# Binding an arginine-rich site on a Gemmata plasmid stabilization protein

This site mixes two kinds of chemistry. Flexible, positively charged arginines lie beside aromatic and aliphatic side chains, so a binder has to cover nonpolar surface without leaving polar groups buried and unpaired. The target is a plasmid stabilization system protein from Gemmata, and the binder is a 94-residue minibinder.

Target sequence: MAEIEFHPRAIEEARHARRRYALVSQRLTARFMNELDAGVAAIGASPTQFSPHQHGTRYYRLPNFPYLLVYFESAPNTVLLLAVMHTNRRPGYWRRRLP

Starting binder: MNVEFDPRALLEAQQRRRALAQAADTEDSANAAPGVEVSNTADEGDEAEIIVSGELGPNERTIILLRLADGSVAVVLLTLEDGEPSSELLEVEQ

Modelled complex:
Amino acid sequence: MAEIEFHPRAIEEARHARRRYALVSQRLTARFMNELDAGVAAIGASPTQFSPHQHGTRYYRLPNFPYLLVYFESAPNTVLLLAVMHTNRRPGYWRRRLP
Amino acid sequence: MNVEFDPRALLEAQQRRRALAQAADTEDSANAAPGVEVSNTADEGDEAEIIVSGELGPNERTIILLRLADGSVAVVLLTLEDGEPSSELLEVEQ
């Protein structure tokens, strides 16, 4: 299991998404958080299994929500999650978050 | 509540909103918490990385939120099966 670290902006994006769904219902919010948590766990279990992407990053798409988890291996057995990216955002807006 | 969801119309609306959202998106908004929701819908797709498809692929699905005339919100799952759209109402929240 790789260690997962979150960029502060990715945390903010996850919190914002959670707040958006909370305005609708608790059931929808829980479903979103469960899929987010499962995605983080899947990344930690096998960081290289998901699609390679620009600038050495990879992404994992939530099954039922319009969000991508954008990440890269920042060190051996360590992953930095750069963004909880809504799929309507411009590609690569998170590039400034790379070290 | 009498809500009809034409899945082809939903797919086209999602695609238009994604194009508009990307045109309005800036690098500064990307670094801030996205605070202001576009009033047309609460959720939208995105063309993910140019090299890797971030749009709704031919076998992908997404939740769409629709504000109905009575002010309630419908949670609709838009699904593509080999590019053919279908929709399912998951819940309506007053």
């Amino acid at each position: 299991m790789a260690e997962i670290e979150f960029h502060p902006r990715a945390i903010e994006e996850a919190r914002h998404a959670r707040r958006r769904y909370a305005l609708v219902s608790q059931r929808l919010t829980a479903r979103f958080m469960n899929e987010l948590d499962a995605g983080v766990a899947a990344i930690g279990a096998s960081p290289t299994q998901f699609s390679p992407h620009q600038h050495g990053t990879r992404y994992y798409r939530l099954p039922n929500f319009p969000y991508l988890l954008v990440y890269f291996e920042s060190a051996p057995n360590t992953v930095l999650l750069l963004a909880v990216m809504h799929t309507n955002r411009r590609p690569g807006y998170w590039r400034r978050r790379l070290p | 509540m009498n809500v009809e969801f034409d899945p082809r119309a939903l797919l086209e609306a999602q695609q238009r909103r994604r194009a508009l959202a990307q045109a309005a998106d800036t690098e500064d908004s990307a670094n801030a918490a996205p605070g202001v929701e576009v009033s047309n819908t609460a959720d939208e797709g995105d063309e993910a990385e140019i090299i890797v498809s971030g749009e709704l692929g031919p076998n992908e699905r997404t939740i769409i939120l629709l504000r109905l005339a009575d002010g309630s919100v419908a949670v609709v799952l838009l699904t593509l099966e080999d590019g053919e759209p279908s929709s399912e109402l998951l819940e309506v929240e007053q």

All structures and changes in binding here come from computation, with no measurement behind them. Each mutant is built on and compared with the baseline, the best design so far. Target residues are labelled as such, and all others belong to the binder.

At the start, the binder's first helix and the following loop meet target Asn88, Arg89 and Arg90, while its sheet covers target Tyr21, Val24, Leu28 and Asn64.

## Glutamate 27 to tryptophan, leucine 65 to serine

Loop residue Glu27 has no stable partner, while Leu65, on strand 3, rests against target Tyr21. Against the baseline, this mutant loses heavily on predicted affinity. No reliable binding arrangement emerges. Removing nonpolar cover from the tyrosine may be responsible, though the tryptophan could contribute.

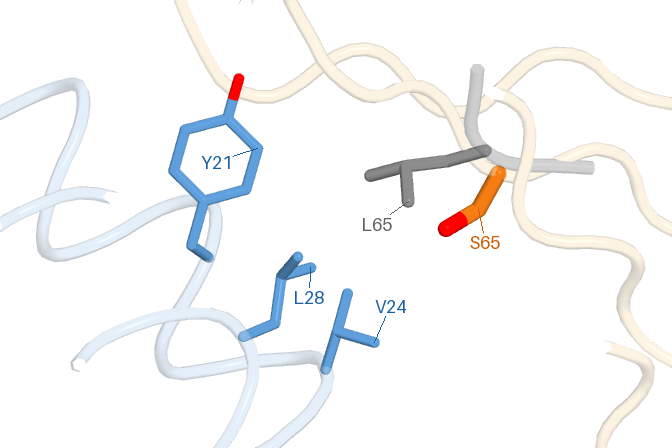
Leucine 65 to serine near target Tyr21, Val24 and Leu28, with the old side chain gray, the new one orange and target residues blue. Throughout, dashed lines are the polar contacts of just the one model drawn; the discussion ignores those that don't recur across predictions.

## Valine 52 to aspartate, serine 53 to glycine

Neither Val52, on strand 2, nor Ser53, in the next loop, holds a lasting contact. The pair is predicted to leave the binder gripping the target much more tightly, and the mutant becomes the baseline.

The binder repositions, and Asp52 forms a salt bridge with target Arg20 and hydrogen bonds with target Tyr21 and His86. The Gly53 backbone bonds to target Asn88, and Arg18 to the backbone of target Thr87. A carboxylate plausibly suits this cluster of hydrogen-bond donors, while glycine may let the loop settle beside it.

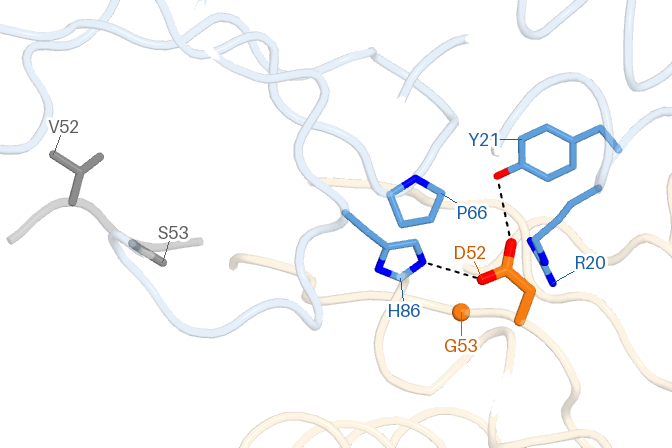
Valine 52 to aspartate and serine 53 to glycine, with target Arg20, Tyr21 and His86.

## Aspartate 25 to tryptophan, isoleucine 51 to aspartate

Loop residue Asp25 pairs with the charge of target Arg89 and hydrogen-bonds to target Arg90, while Ile51, on strand 2, grazes target Arg20. Adding these mutations should make modelled binding far weaker. Trp25 finds no stable contact, the binder moves, and Asp52 loses its salt bridge. Losing both charge pairs is a likely cause.

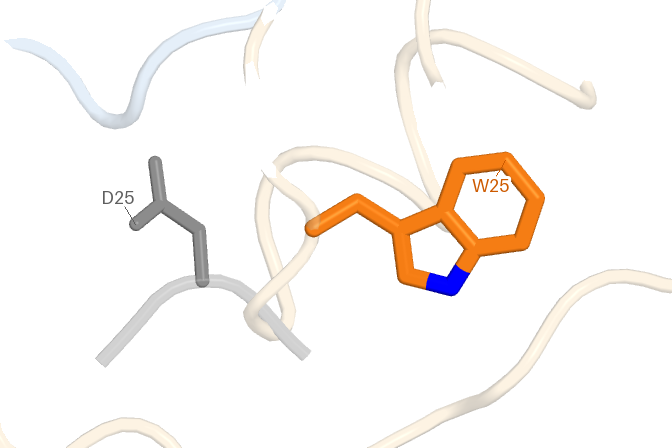
Aspartate 25 to tryptophan, with no target residue near enough to draw.

## Glutamine 14 to arginine, alanine 30 to tyrosine

Gln14, in the helix, has no regular partner, and Ala30, in the loop, touches target Glu12. Swapped into the baseline, the pair severely impairs predicted binding. Tyr30 meets target His16 and Arg14 stays unengaged, while Asp52 loses its bond to target Tyr21. Extra positive charge or a poorly accommodated hydroxyl could be the cost, but the contacts do not settle it.

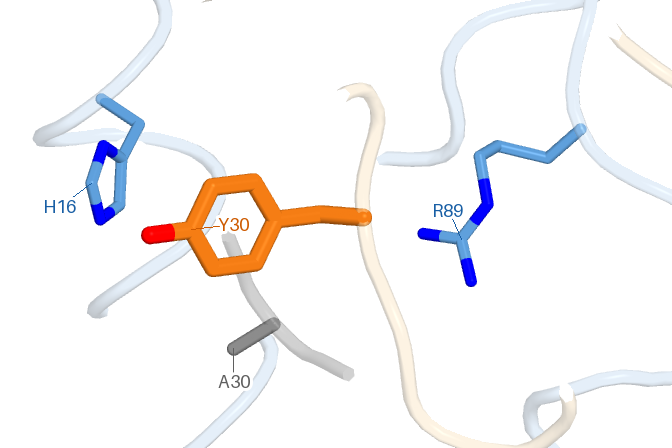
Alanine 30 to tyrosine, with target His16 and Arg89.

## Aspartate 52 to asparagine, arginine 61 to tyrosine, isoleucine 63 to methionine

Asp52 holds target Arg20, Tyr21 and His86. On strand 3, Arg61 and the Ile63 backbone hydrogen-bond to target Asn64, and Ile63 contacts target Phe65. This mutant falls far behind the baseline on computed affinity. Its placement is uncertain, perhaps because neutralizing the aspartate and altering the strand disturbs two anchors at once.

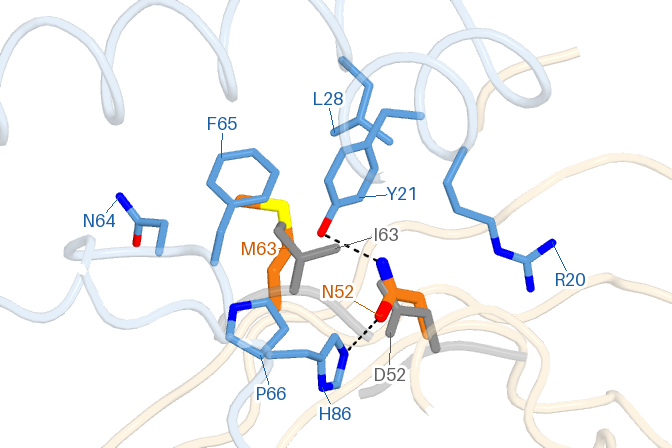
Aspartate 52 to asparagine and isoleucine 63 to methionine, with target Arg20, Tyr21, Asn64 and Phe65.

## Aspartate 28 to glutamate, alanine 30 to phenylalanine, leucine 56 to isoleucine

All three sit in loops: Asp28 brushes several target arginines, Ala30 touches target Glu12, and Leu56 skims target Arg61. The mutations are expected to leave the binder holding more tightly, and all are carried forward.

Phe30 lies against target His16, His86 and Arg89, and Asn31 gains a hydrogen bond to target His16. Glu28 and Ile56 make little or no contact. The phenyl ring is the likeliest contributor, since aromatic faces suit histidine and arginine, but it is not tested alone.

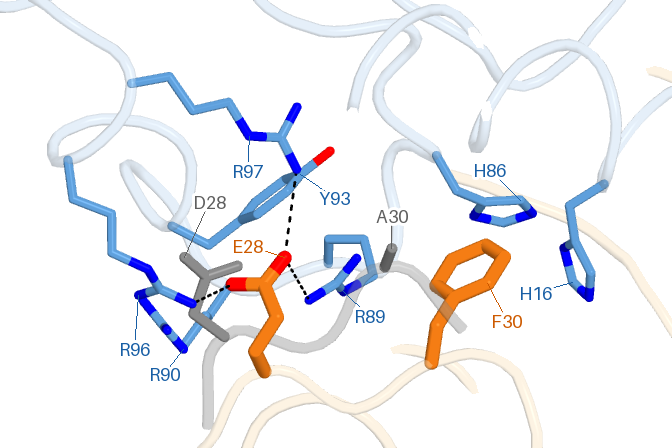
Alanine 30 to phenylalanine and aspartate 28 to glutamate, with target His16, His86, Arg89 and Arg90.

## Glutamate 27 to aspartate, glycine 53 to glutamine, glutamate 55 to aspartate

Glu27 just reaches target Arg89. Through their backbones, Gly53 bonds to target Asn88 and Glu55 to target Arg61 and Thr87. Adding all three is predicted to make binding much weaker. The binder shifts, Asp55 loses target Arg61, and Arg18 and Gln22 lift off target Asn88. Gln53 keeps the backbone bond, but its side chain may crowd the loop.

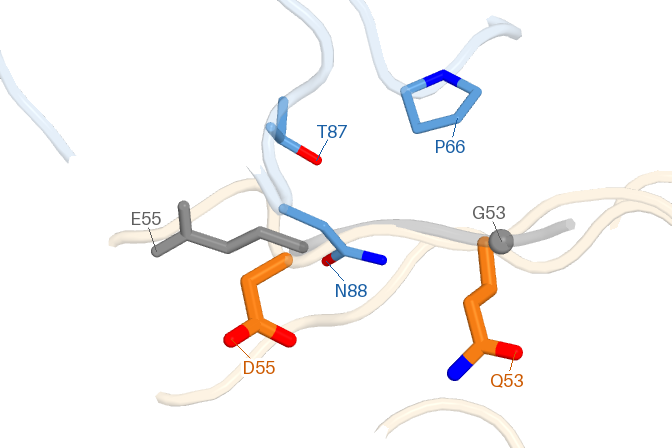
Glycine 53 to glutamine and glutamate 55 to aspartate, with target Pro66, Thr87 and Asn88.

## Phenylalanine 30 to alanine, aspartate 52 to tryptophan

Phe30 covers target His16, His86 and Arg89, and Asp52 bonds to target Arg20, Tyr21 and His86. Placed in the baseline, these mutations impair computed binding. Ala30 disengages, while Trp52 spreads over target Arg20, Tyr21, Tyr67 and His86. That broader packing apparently cannot repay the missing salt bridge and phenyl ring.

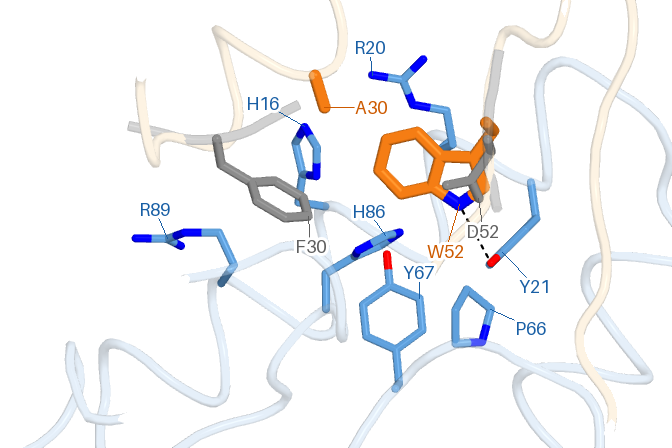
Aspartate 52 to tryptophan and phenylalanine 30 to alanine, with target His16, Arg20, Tyr21 and His86.

## Alanine 21 to valine, glutamate 27 to asparagine, glycine 53 to leucine

Ala21, in the helix, grazes target Asn88, the backbone partner of Gly53, and Glu27 brushes target Arg89. Against the baseline, the mutant loses on predicted affinity. The mutated residues keep similar contacts, but Arg18 and Gln22 again leave target Asn88. Bulk at position 21 or 53 may push the helix away.

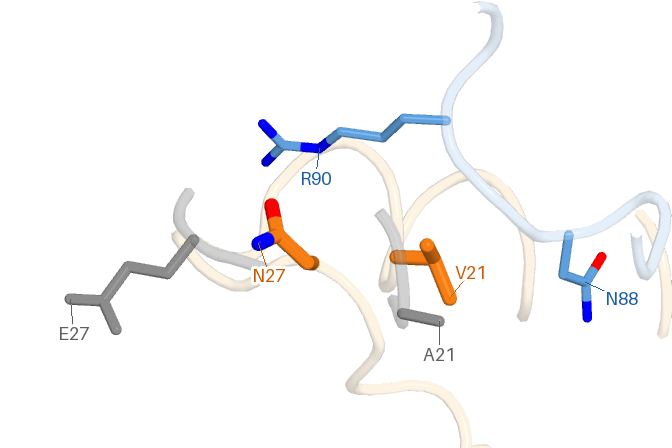
Glutamate 27 to asparagine and alanine 21 to valine, with target Asn88 and Arg90.

## Isoleucine 51 to valine, arginine 61 to leucine

Ile51 lightly touches target Arg20, and the binder's Arg61 hydrogen-bonds to target Arg61 and Asn64. The pair is expected to leave the binder attached far less tightly. Val51 gains a backbone bond to target Arg20, but Leu61 only leans on target Asn64, and Phe30 slips off target His86 and Arg89. The lost hydrogen bonds at position 61 probably matter.

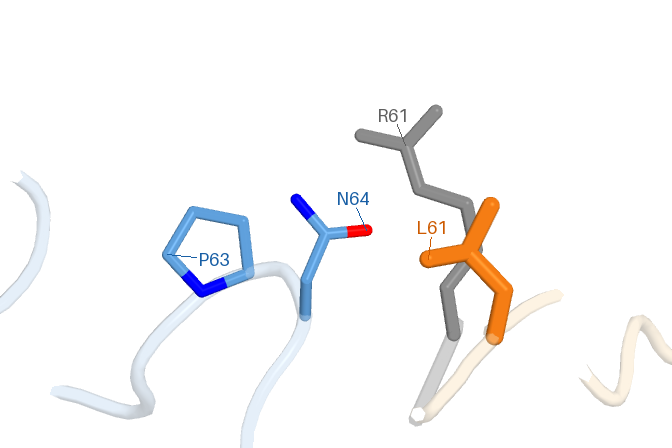
Arginine 61 to leucine, with target Pro63 and Asn64.

## Glutamate 28 to lysine, phenylalanine 30 to histidine

Glu28 has no fixed partner, whereas Phe30 sits against target His16, His86 and Arg89. Adding these mutations should weaken modelled binding. Neither new residue holds a contact, and Asn31 loses target His16. The smaller, more polar ring may fit poorly, and target arginines may repel the lysine.

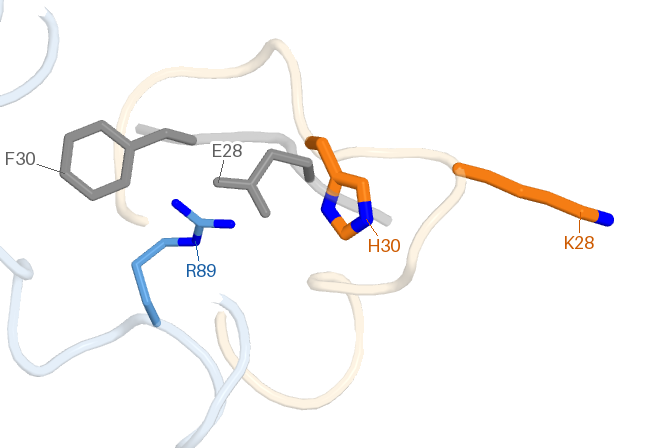
Phenylalanine 30 to histidine and glutamate 28 to lysine, with target Arg89.

## Glutamate 37 to histidine, isoleucine 56 to valine

Glu37, on strand 1, makes no sustained contact, and Ile56 skims target Arg61. Swapped into the baseline, the pair boosts predicted binding, and both are kept. His37 and Val56 are just as peripheral as their predecessors. Elsewhere, the Ile51 backbone gains a bond to target Arg20 and Asn31 loses one to target His16. These contacts do not clearly explain the gain.

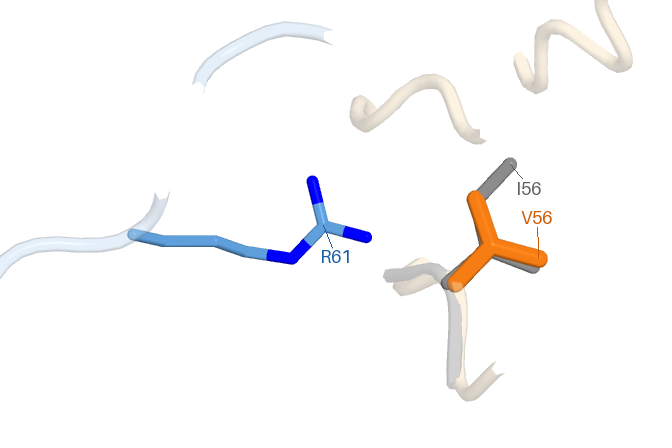
Isoleucine 56 to valine, with target Arg61.

## Glutamine 22 to glutamate, aspartate 25 to glutamate

Gln22, in the helix, and Asp25 clasp the target loop from Asn88 to Arg90, including its backbone. The mutant trails the baseline on computed affinity. Glu22 disengages and Glu25 only brushes target Arg90. This loop seems to need particular lengths and hydrogen-bonding groups more than additional negative charge.

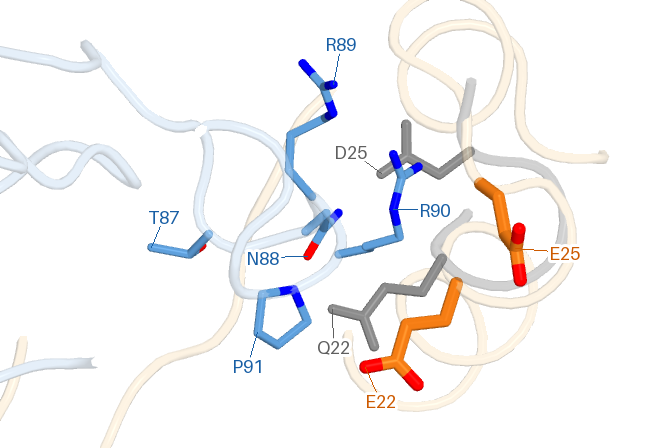
Glutamine 22 to glutamate and aspartate 25 to glutamate, with target Asn88, Arg89 and Arg90.

## Glutamate 27 to serine, aspartate 52 to isoleucine

In this baseline, Glu27 forms a salt bridge with target Arg9, as Asp52 does with target Arg20. The mutations are predicted to leave the binder holding less tightly. Ser27 makes a backbone bond to target Arg89, and Ile52 rests on target Arg20 and Tyr21. These contacts probably fall short of the two charge pairs they replace.

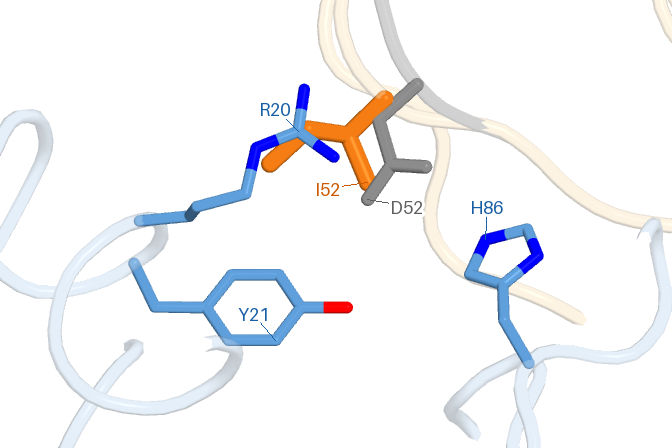
Aspartate 52 to isoleucine, with target Arg20, Tyr21 and His86.

## Phenylalanine 30 to alanine, glycine 53 to serine

Phe30 contacts target His16, His86 and Arg89, and Gly53 bonds to target Asn88. Restoring both starting residues is expected to make binding weaker. Ala30 reaches only target Arg89, Ser53 keeps the backbone bond, and Asp25 loses its salt bridge as the binder moves. The missing ring, a less flexible loop, or both could be responsible.

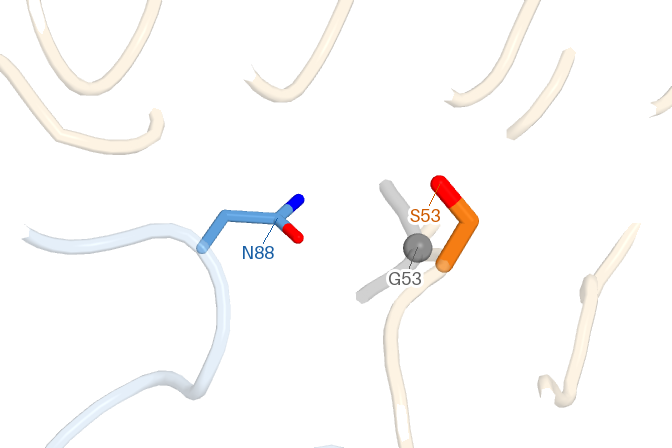
Glycine 53 to serine, with target Asn88.

## Glutamine 22 to serine, glutamate 93 to tyrosine

Gln22 spans target Asn88 to Arg90, and Glu93, on strand 5, lies against target Val24 and Ser25. Introduced into the baseline, the pair impairs modelled binding. Tyr93 keeps that packing and bonds to target Ser25, but Glu91 loses its own bond there. Ser22 bonds only to the backbone of target Asn88, suggesting it is too short to replace glutamine.

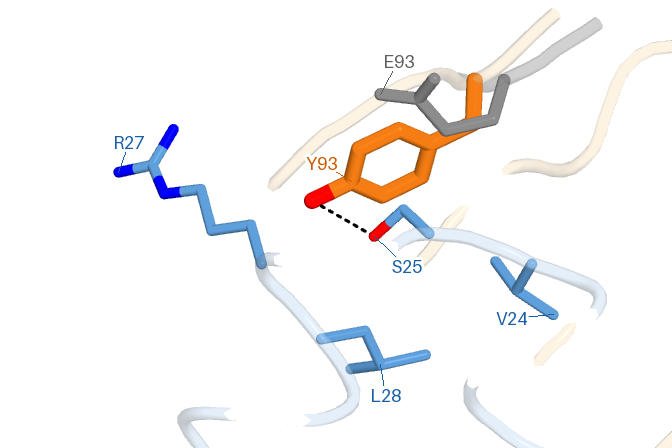
Glutamate 93 to tyrosine, with target Val24, Ser25, Arg27 and Leu28.

## Glutamine 22 to aspartate, asparagine 31 to histidine

Gln22 hydrogen-bonds to the backbone of target Arg89, and loop residue Asn31 to target Asn88. Against the baseline, this mutant loses on predicted affinity. Asp22 and Asp25 gain salt bridges with target Arg90, and His31 meets target Arg20, but both original bonds disappear. The new charge pairs apparently do not compensate.

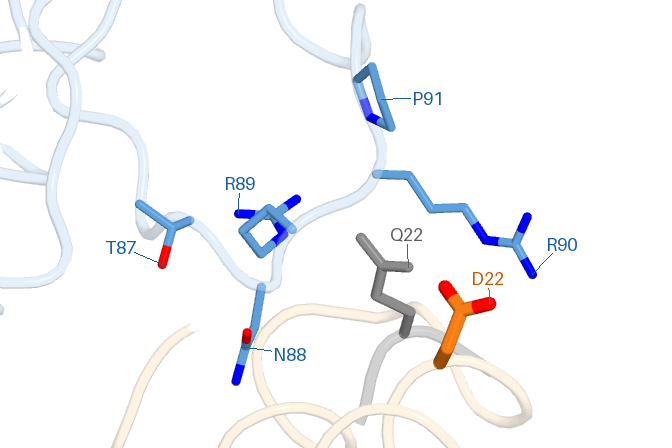
Glutamine 22 to aspartate, with target Asn88, Arg89 and Arg90.

## Valine 75 to leucine, glutamate 91 to aspartate

Val75, on strand 4, touches target Leu28, and Glu91, on strand 5, hydrogen-bonds to target Ser25. The pair is expected to leave the binder with a much looser hold. Both new residues meet target Arg31, Asp91 through a salt bridge, while Arg18 and Gln22 lose hydrogen bonds. These conservative changes seem to move the whole binder at the helix's expense.

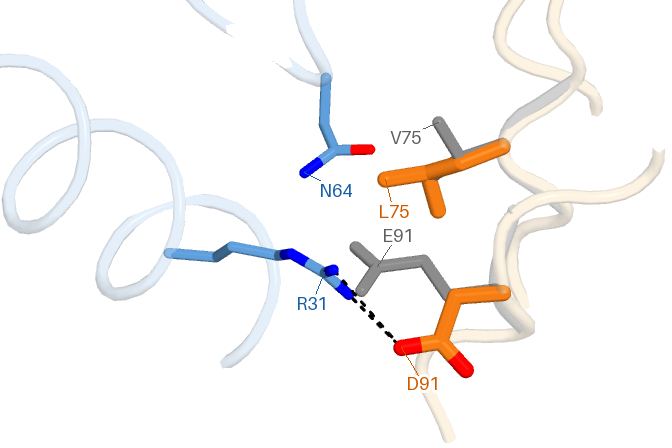
Glutamate 91 to aspartate and valine 75 to leucine, with target Arg31 and Asn64.

## Glycine 54 to serine, glutamate 91 to isoleucine

Loop residue Gly54 grazes target Pro66 and His86 to Asn88, and Glu91 bonds to target Ser25. Adding these mutations should weaken computed binding. Ser54 bonds to target Thr87, but Arg18 and Glu55 lose their bonds to it, and Ile91 only brushes target Arg27. The new hydroxyl may displace more than it adds.

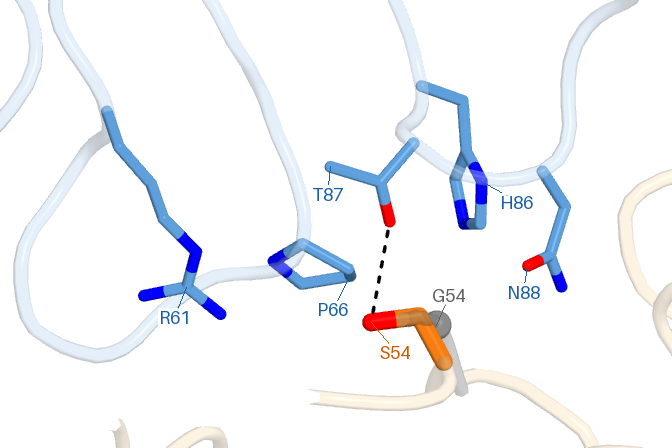
Glycine 54 to serine, with target Pro66, His86, Thr87 and Asn88.

## The resulting design and what the target wants

The best design carries aspartate 28 to glutamate, alanine 30 to phenylalanine, glutamate 37 to histidine, valine 52 to aspartate, serine 53 to glycine and leucine 56 to valine. Its predicted binding is far better than the starting binder's, and its interface is modelled with confidence.

Final sequence: MNVEFDPRALLEAQQRRRALAQAADTEESFNAAPGVHVSNTADEGDEAEIIDGGEVGPNERTIILLRLADGSVAVVLLTLEDGEPSSELLEVEQ

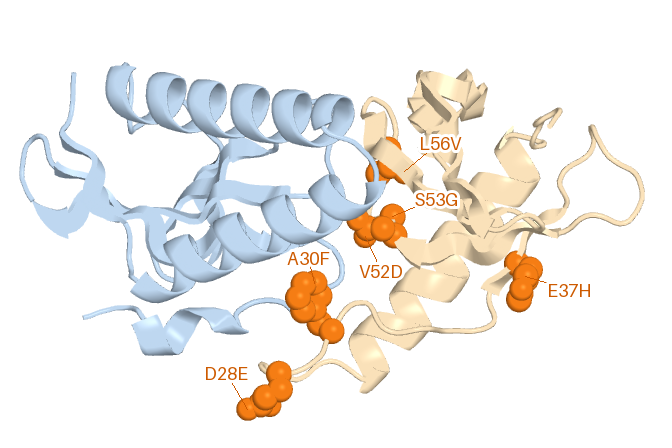
The final complex, with the target pale blue, the binder pale orange and side chains that differ from the start as orange spheres.

Because every mutant combines mutations, preferences at single positions are inferences. The predictions favor precisely placed carboxylates: Asp52 between target Arg20 and His86, and Asp25 against target Arg89. They also favor phenylalanine at position 30 against target His16, His86 and Arg89, a long neutral amide at position 22, and glycines at 53 and 54. On the sheet, they favor retaining the hydrogen bonds of Arg61, Glu91 and the Ile63 backbone, with nonpolar Leu65 and Val75 covering target Tyr21 and Leu28.

The predictions disfavor bulk in the glycine loop, replacing the anchoring aspartates, a small or more polar residue at position 30, and an acid at position 22. Even on this arginine-rich surface, they argue against gaining a salt bridge by pulling the binder's helix off the target loop from Thr87 to Arg90.